Scientist: The surface this nanobody covers is a mix of loops and helices, with exposed hydrophobic side chains among charged ones. It belongs to Cse2/CasB, a type I-E CRISPR-associated protein from Hyphomicrobiales.

The target sequence is: MPSDEKEITPTLGEAIGRLASAMLRLAPGELARLRRMQADGPGELIFWKLAISCGLRTDDKGMELVRIMAILAPKGEPGSRTQFHNFEQSFGTKLAETQYSEKRLSRFLELQFEERAEALERMARWLRARGGTPVNCRDIACLLFSGDVKYARTLAESYYREFDKDPKKDAAA

The starting nanobody, numbered sequentially rather than by an antibody scheme, is: QVQLVESGGGLVQPGRSLRLSCAASGYIGTIYYMAWYRQAPGKQRELVASIISNGITNYADSVKGRFTISRDNGKNTVYLQMNSLKPEDTAVYYCNVDMLDYWGQGTQVTVSS

Predicted complex (target, then binder):
Amino acid sequence: MPSDEKEITPTLGEAIGRLASAMLRLAPGELARLRRMQADGPGELIFWKLAISCGLRTDDKGMELVRIMAILAPKGEPGSRTQFHNFEQSFGTKLAETQYSEKRLSRFLELQFEERAEALERMARWLRARGGTPVNCRDIACLLFSGDVKYARTLAESYYREFDKDPKKDAAA
Amino acid sequence: QVQLVESGGGLVQPGRSLRLSCAASGYIGTIYYMAWYRQAPGKQRELVASIISNGITNYADSVKGRFTISRDNGKNTVYLQMNSLKPEDTAVYYCNVDMLDYWGQGTQVTVSS
């Protein structure tokens, strides 16, 4: 028998990629339900279908991630949607490119871990409003799932590396 | 900073038992998912067993009935009781938490025929 375990529990990256692809095919009403889903409630039926089939955690953090990704996903009919997730477009880079302010970033970095979900939703709405997709949704998931300082440092580093490419900065030198 | 430290591996004869443990230090928050993976030389890392915070477990078919995963939430520690070991179980064993891309050095299990 071939090994079955790979299909049951994918890596986080695999789960994110599968989820992002599946969200492009959802009806507009299904995406809207996910955007409004309460993480402390029973969850939307479409959430359960997605989380189980994609191998994502099914607790409040899984619901929070799916809601944030649904905020990033393009509105409209499934056939007209472009992909909103890309592993090579770091979250920090997209924040810098869309001119998310240093003051706002500093406030996010000072939050308690439990406060991140609501802040990440606001950051997702910022990116959606300013053409900041595609973005690496795994970066967002890591910040949401873990309080390890590594993820906060990675966010700040990628933000400022993009900030250092500012033409005004080069022109002033 | 999160560190994963696996222990309990060794060289054993077929049919014997080993108990692996992995402590996750520096983790902020409650760990939802804990798992054991293994990687034999020349093969990809594969899932062996997983356990989520409410105790639901999942096992690879090759280890069902022989291996038992458990966790101690107070210590952020996951265990793997490996009974009836076979040469095919020979691998470096790694733990994982919350599906994050964080890996320790692993612990070598060698079952010599």

Colleague: All the structures and outcomes we discuss are computed, and none is measured. Substitutions are always in the binder, and each variant is compared with the template, the best design so far.

Scientist: What does I28S+I52T+M99G do? In CDR1, Ile28 rests on target Phe113 and Gly147. Ile52 in CDR2 has no steady partner, and Met99 in CDR3 lies against target Thr11 and Leu12.

Colleague: The variant is predicted to bind worse, and the model cannot place it reliably. Lost hydrophobic contact at position 28 is a plausible cause, but three simultaneous changes leave that open.

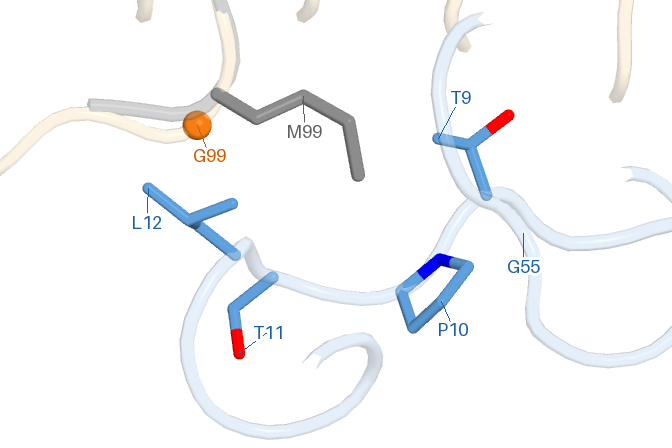
M99G near target Thr9, Thr11 and Leu12, with the old side chain gray, the new one orange and target residues blue. Dashes in these pictures mark polar contacts in a single prediction; the discussion ignores those that don't recur across predictions.

Scientist: And Y32W+S50G? Tyr32 in CDR1 lies against target Arg57 and Asp59 and hydrogen-bonds to Thr58, while Ser50 in CDR2 grazes target Thr9.

Colleague: Predicted binding is about the same, so the template stays. Trp32 keeps the packing without the hydrogen bond. The pose shifts, and binder positions 33 and 50 both lose touch with Thr9. Either aromatic ring seems acceptable at 32.

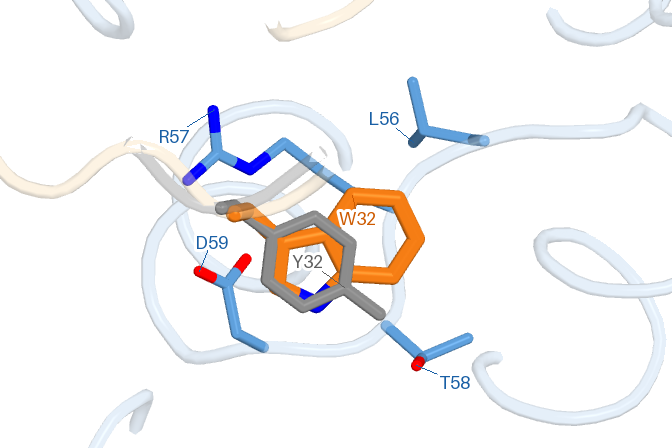
Y32W beside target Leu56, Arg57, Thr58 and Asp59.

Scientist: How about Y33R+S50T+Y102F? Tyr33 in CDR1 rests on target Thr9, which Ser50 brushes. Tyr102 in CDR3 contacts target Asp148 and Lys150, hydrogen-bonding to the aspartate.

Colleague: This is computed to be strongly favorable and becomes the template. Phe102 gives up the hydrogen bond but adds target Tyr151 to its packing, and binder Ile28 gains a backbone hydrogen bond with target Gly147. Arg33 only skims Thr9, and Thr50 has no steady partner. A snugger fit around the ring may help, though no substitution can take sole credit.

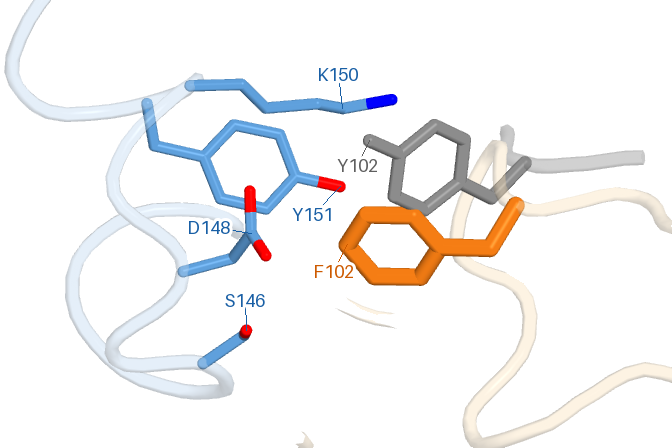
Y102F beside target Asp148, Lys150 and Tyr151.

Scientist: What about I28V+M99I? Ile28 has its packing and that backbone bond, and Met99 still meets target Thr11 and Leu12.

Colleague: The variant is predicted to bind far worse, with no trustworthy pose. Both positions stay hydrophobic, so shape may matter: valine has less reach, and isoleucine branches close to the backbone.

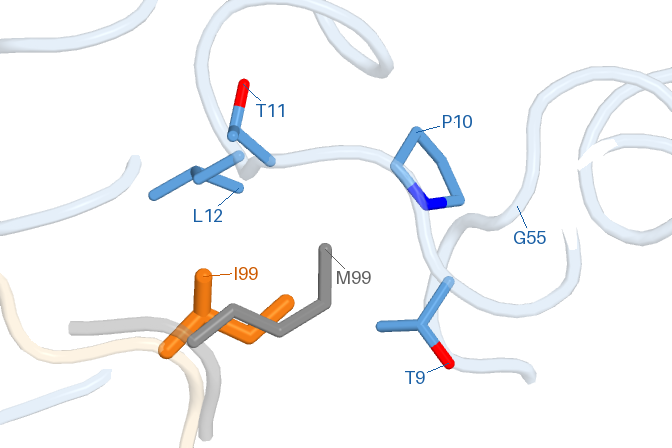
M99I laid onto the template's pose, near target Thr9, Thr11 and Leu12.

Scientist: Take T30K+F102L. Thr30 in CDR1 grazes target Arg57, and Phe102 sits against target Asp148, Lys150 and Tyr151.

Colleague: That pair is computed to be unfavorable. Lys30 likewise only grazes Arg57, while Leu102 retains just Lys150. Leucine probably cannot cover what a flat ring covers, although a lysine near an arginine could also cost something.

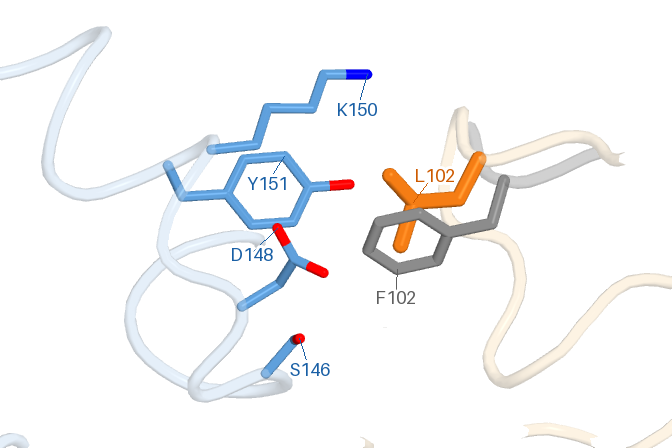
F102L beside target Asp148, Lys150 and Tyr151.

Scientist: And G29P+Y32A+Y59L? Gly29 in CDR1 brushes target Phe113. Tyr32 packs on target Arg57 and Asp59 and hydrogen-bonds to Thr58. Tyr59 in CDR2 has no steady contact.

Colleague: Here the prediction is much worse binding, and no dependable complex emerges. Alanine removes a broad contact surface and proline restricts the backbone, so either could unsettle CDR1.

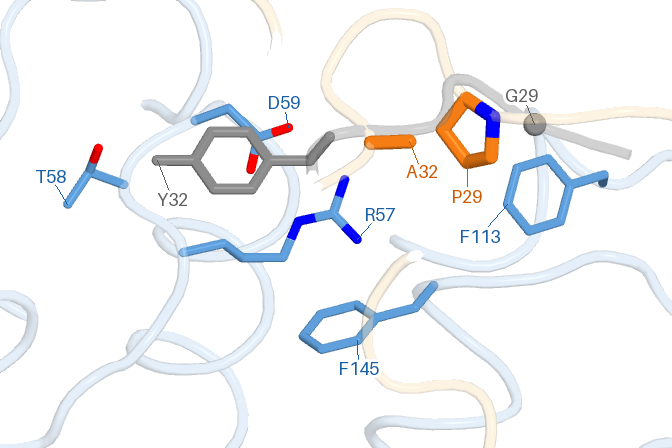
Y32A and G29P laid onto the template's pose, near target Arg57, Thr58, Asp59 and Phe113.

Scientist: What does I52T do alone? Ile52 still makes no steady contact with the target.

Colleague: It is predicted to bind better and is carried forward. Thr52 has no steady partner either, but elsewhere binder Thr30 makes a backbone hydrogen bond to target Arg57, Arg33 packs on target Thr9, and Thr50 hydrogen-bonds to Thr9. Met99 leaves target Thr11 and Leu12. The effect looks indirect, perhaps from a smaller side chain letting nearby loops settle.

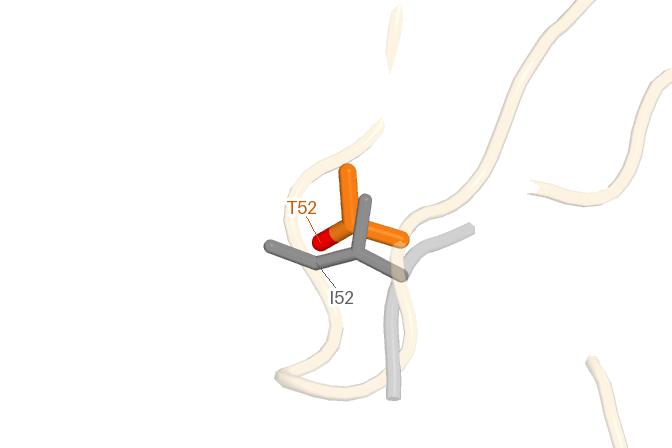
I52T, with no target residue close enough to be drawn.

Scientist: How does R33Q+F102K fare? Arg33 now lies on target Thr9, and Phe102 on target Asp148, Lys150 and Tyr151.

Colleague: It is computed to be very unfavorable, and its placement is uncertain. Lysine removes the ring and would bring positive charge near Lys150, while glutamine lacks arginine's reach and charge. Either might be responsible.

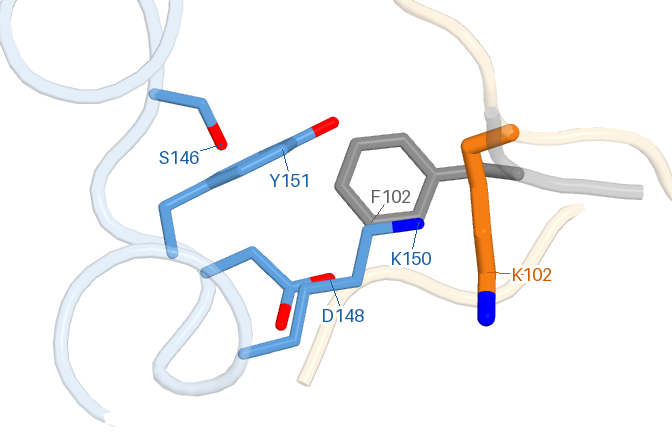
F102K beside target Asp148, Lys150 and Tyr151.

Scientist: Consider G29D+R33Q+D101Y. Gly29 skims target Phe113, Arg33 rests on target Thr9, and Asp101 in CDR3 has a backbone hydrogen bond to target Lys150.

Colleague: This variant is also predicted to bind far worse, without a reliable pose. The recurrence of R33Q casts suspicion on it, but an aspartate beside a phenyl ring, or a bulky tyrosine at 101, could hurt too.

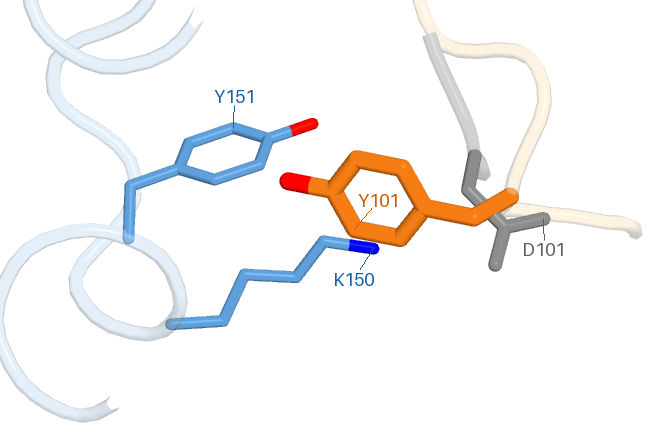
D101Y laid onto the template's pose, near target Lys150 and Tyr151.

Scientist: And Y59F? Tyr59 now makes glancing contact with target Ile8.

Colleague: The computed effect is neutral, and the template is kept. Phe59 touches Ile8 just as lightly, so the hydroxyl seems to matter little at this edge.

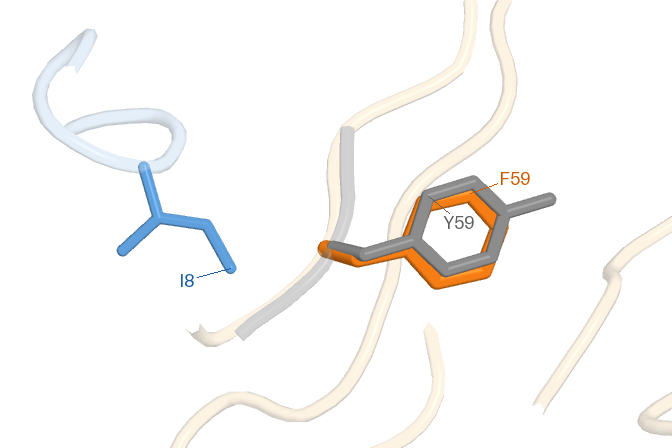
Y59F beside target Ile8.

Scientist: What about Y32W+M99G? Tyr32 keeps its contacts with target Arg57, Thr58 and Asp59, and Met99 now leans on target Thr9.

Colleague: The pair is computed to be favorable and gives the new template. Trp32 packs on Arg57 and Asp59, and the Gly99 backbone hydrogen-bonds to target Arg138. Binder Arg33 gains a hydrogen bond to the backbone of target Gly55, and Leu100 gains packing on target Phe145 and Tyr151. Glycine may let CDR3 settle closer. Both substitutions appeared earlier without benefit, so their value seems to depend on the surrounding sequence.

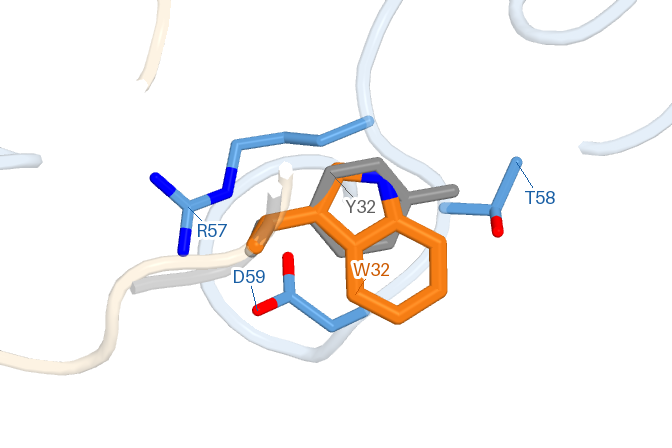
Y32W beside target Arg57, Thr58 and Asp59.

Scientist: Then G29M+R33M+D98H? Gly29 brushes target Phe113 and Phe145, Arg33 engages target Thr9 and Gly55, and Asp98 in CDR3 forms a salt bridge with target Arg57.

Colleague: Much worse binding is predicted, and the model finds no convincing arrangement. Methionine cannot replace arginine's hydrogen bond, histidine cannot supply the negative charge, and a side chain at 29 may crowd the target. Their shares can't be separated.

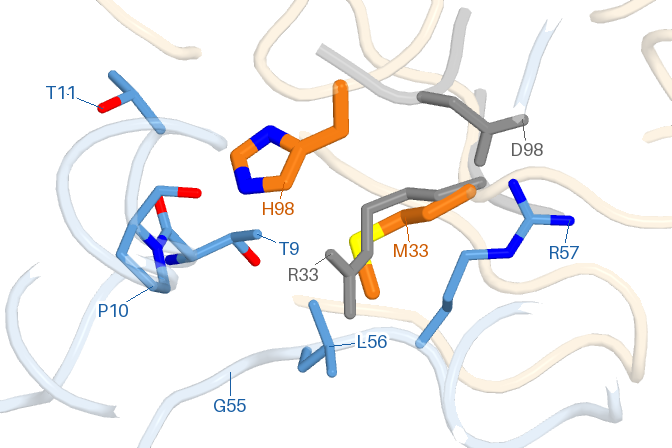
R33M and D98H laid onto the template's pose, near target Thr9, Gly55 and Arg57.

Scientist: And G29R+T30S+D98L? Gly29 is by the same two phenylalanines, while the Thr30 backbone and the Asp98 carboxylate both hold target Arg57.

Colleague: It is computed to be highly unfavorable, again with an unreliable pose. Serine could in principle keep a backbone bond, so losing the salt bridge or the glycine seems a likelier cause.

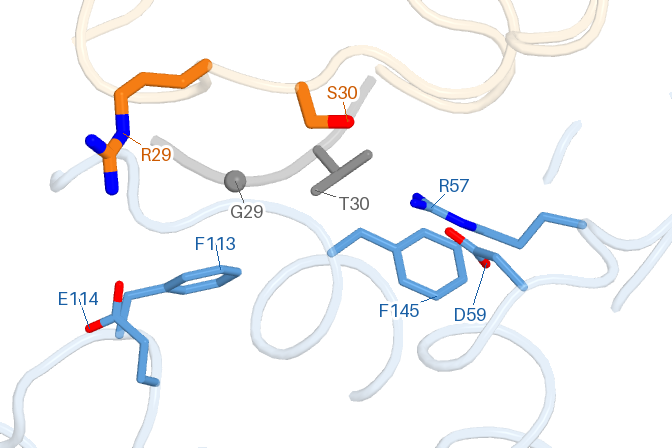
T30S and G29R laid onto the template's pose, near target Arg57, Phe113 and Phe145.

Scientist: What happens with I28H+W32D+R33T? On the target, Ile28 meets Phe113 and Gly147, Trp32 covers Arg57 and Asp59, and Arg33 reaches Thr9 and Gly55.

Colleague: The variant is predicted to bind far worse. His28 preserves the packing and backbone bond. Asp32 still touches Arg57 but sits near the like-charged Asp59, Thr33 has no steady contact, and binder Asp101 loses a hydrogen bond to target Tyr151. That points more to positions 32 and 33 than to 28.

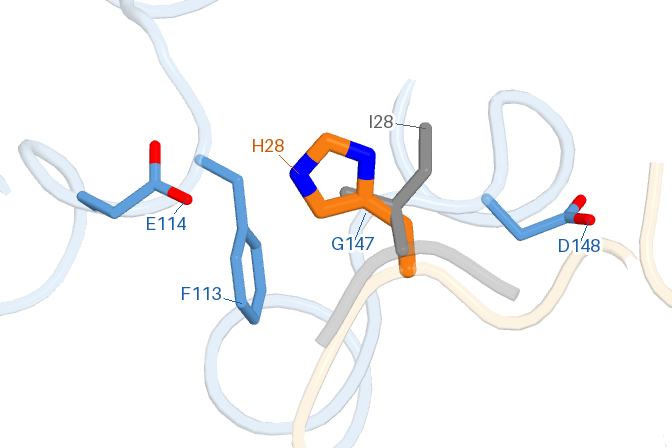
I28H beside target Phe113, Glu114, Gly147 and Asp148.

Scientist: And W32T alone, where tryptophan spans target Arg57 and Asp59?

Colleague: This single substitution is computed to be strongly unfavorable. Thr32 hardly reaches either residue, the pose shifts, and the Asp101 bond to target Tyr151 goes again. A large ring here probably steadies the whole interface.

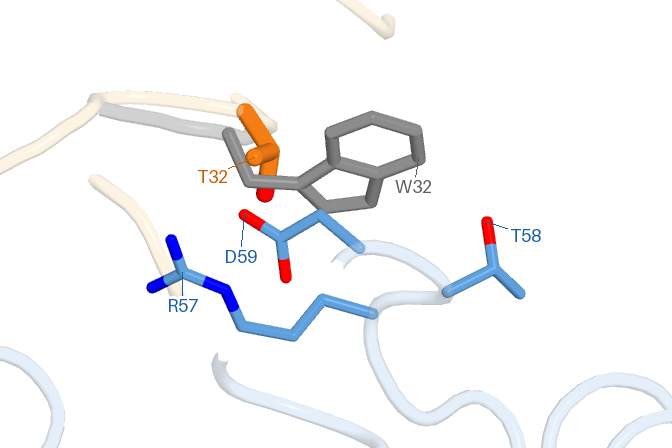
W32T beside target Arg57, Thr58 and Asp59.

Scientist: Which design is best overall?

Colleague: The one carrying Y32W+Y33R+S50T+I52T+M99G+Y102F. It is predicted to bind far better than the start, with a confidently modelled interface.

Its sequence is: QVQLVESGGGLVQPGRSLRLSCAASGYIGTIWRMAWYRQAPGKQRELVATITSNGITNYADSVKGRFTISRDNGKNTVYLQMNSLKPEDTAVYYCNVDGLDFWGQGTQVTVSS

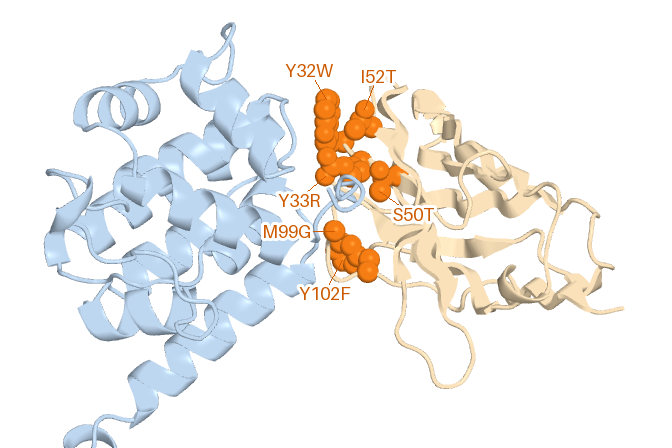
The final complex, with the target pale blue, the binder pale orange and side chains that differ from the start as orange spheres.

Scientist: So what does this target want from a binder?

Colleague: The predictions favor an aromatic ring at binder position 32 over target Arg57 and Asp59, and phenylalanine at 102 against Asp148, Lys150 and Tyr151. Binder Ile28 covers target Phe113 and Gly147, and Leu100 covers Cys142, Phe145 and Tyr151. Binder Asp98 and Asp101 pair with target Arg57 and Arg138, while Arg33 and Thr50 hold target Thr9. Glycine at 99 and threonine at 52 seem to help the loops fit in this background.

The clearest thing to avoid is a small side chain at 32. The predictions also disfavor losing the ring at 102 or replacing Ile28, Gly29, Arg33 or Asp98, though that evidence comes only from variants with several substitutions.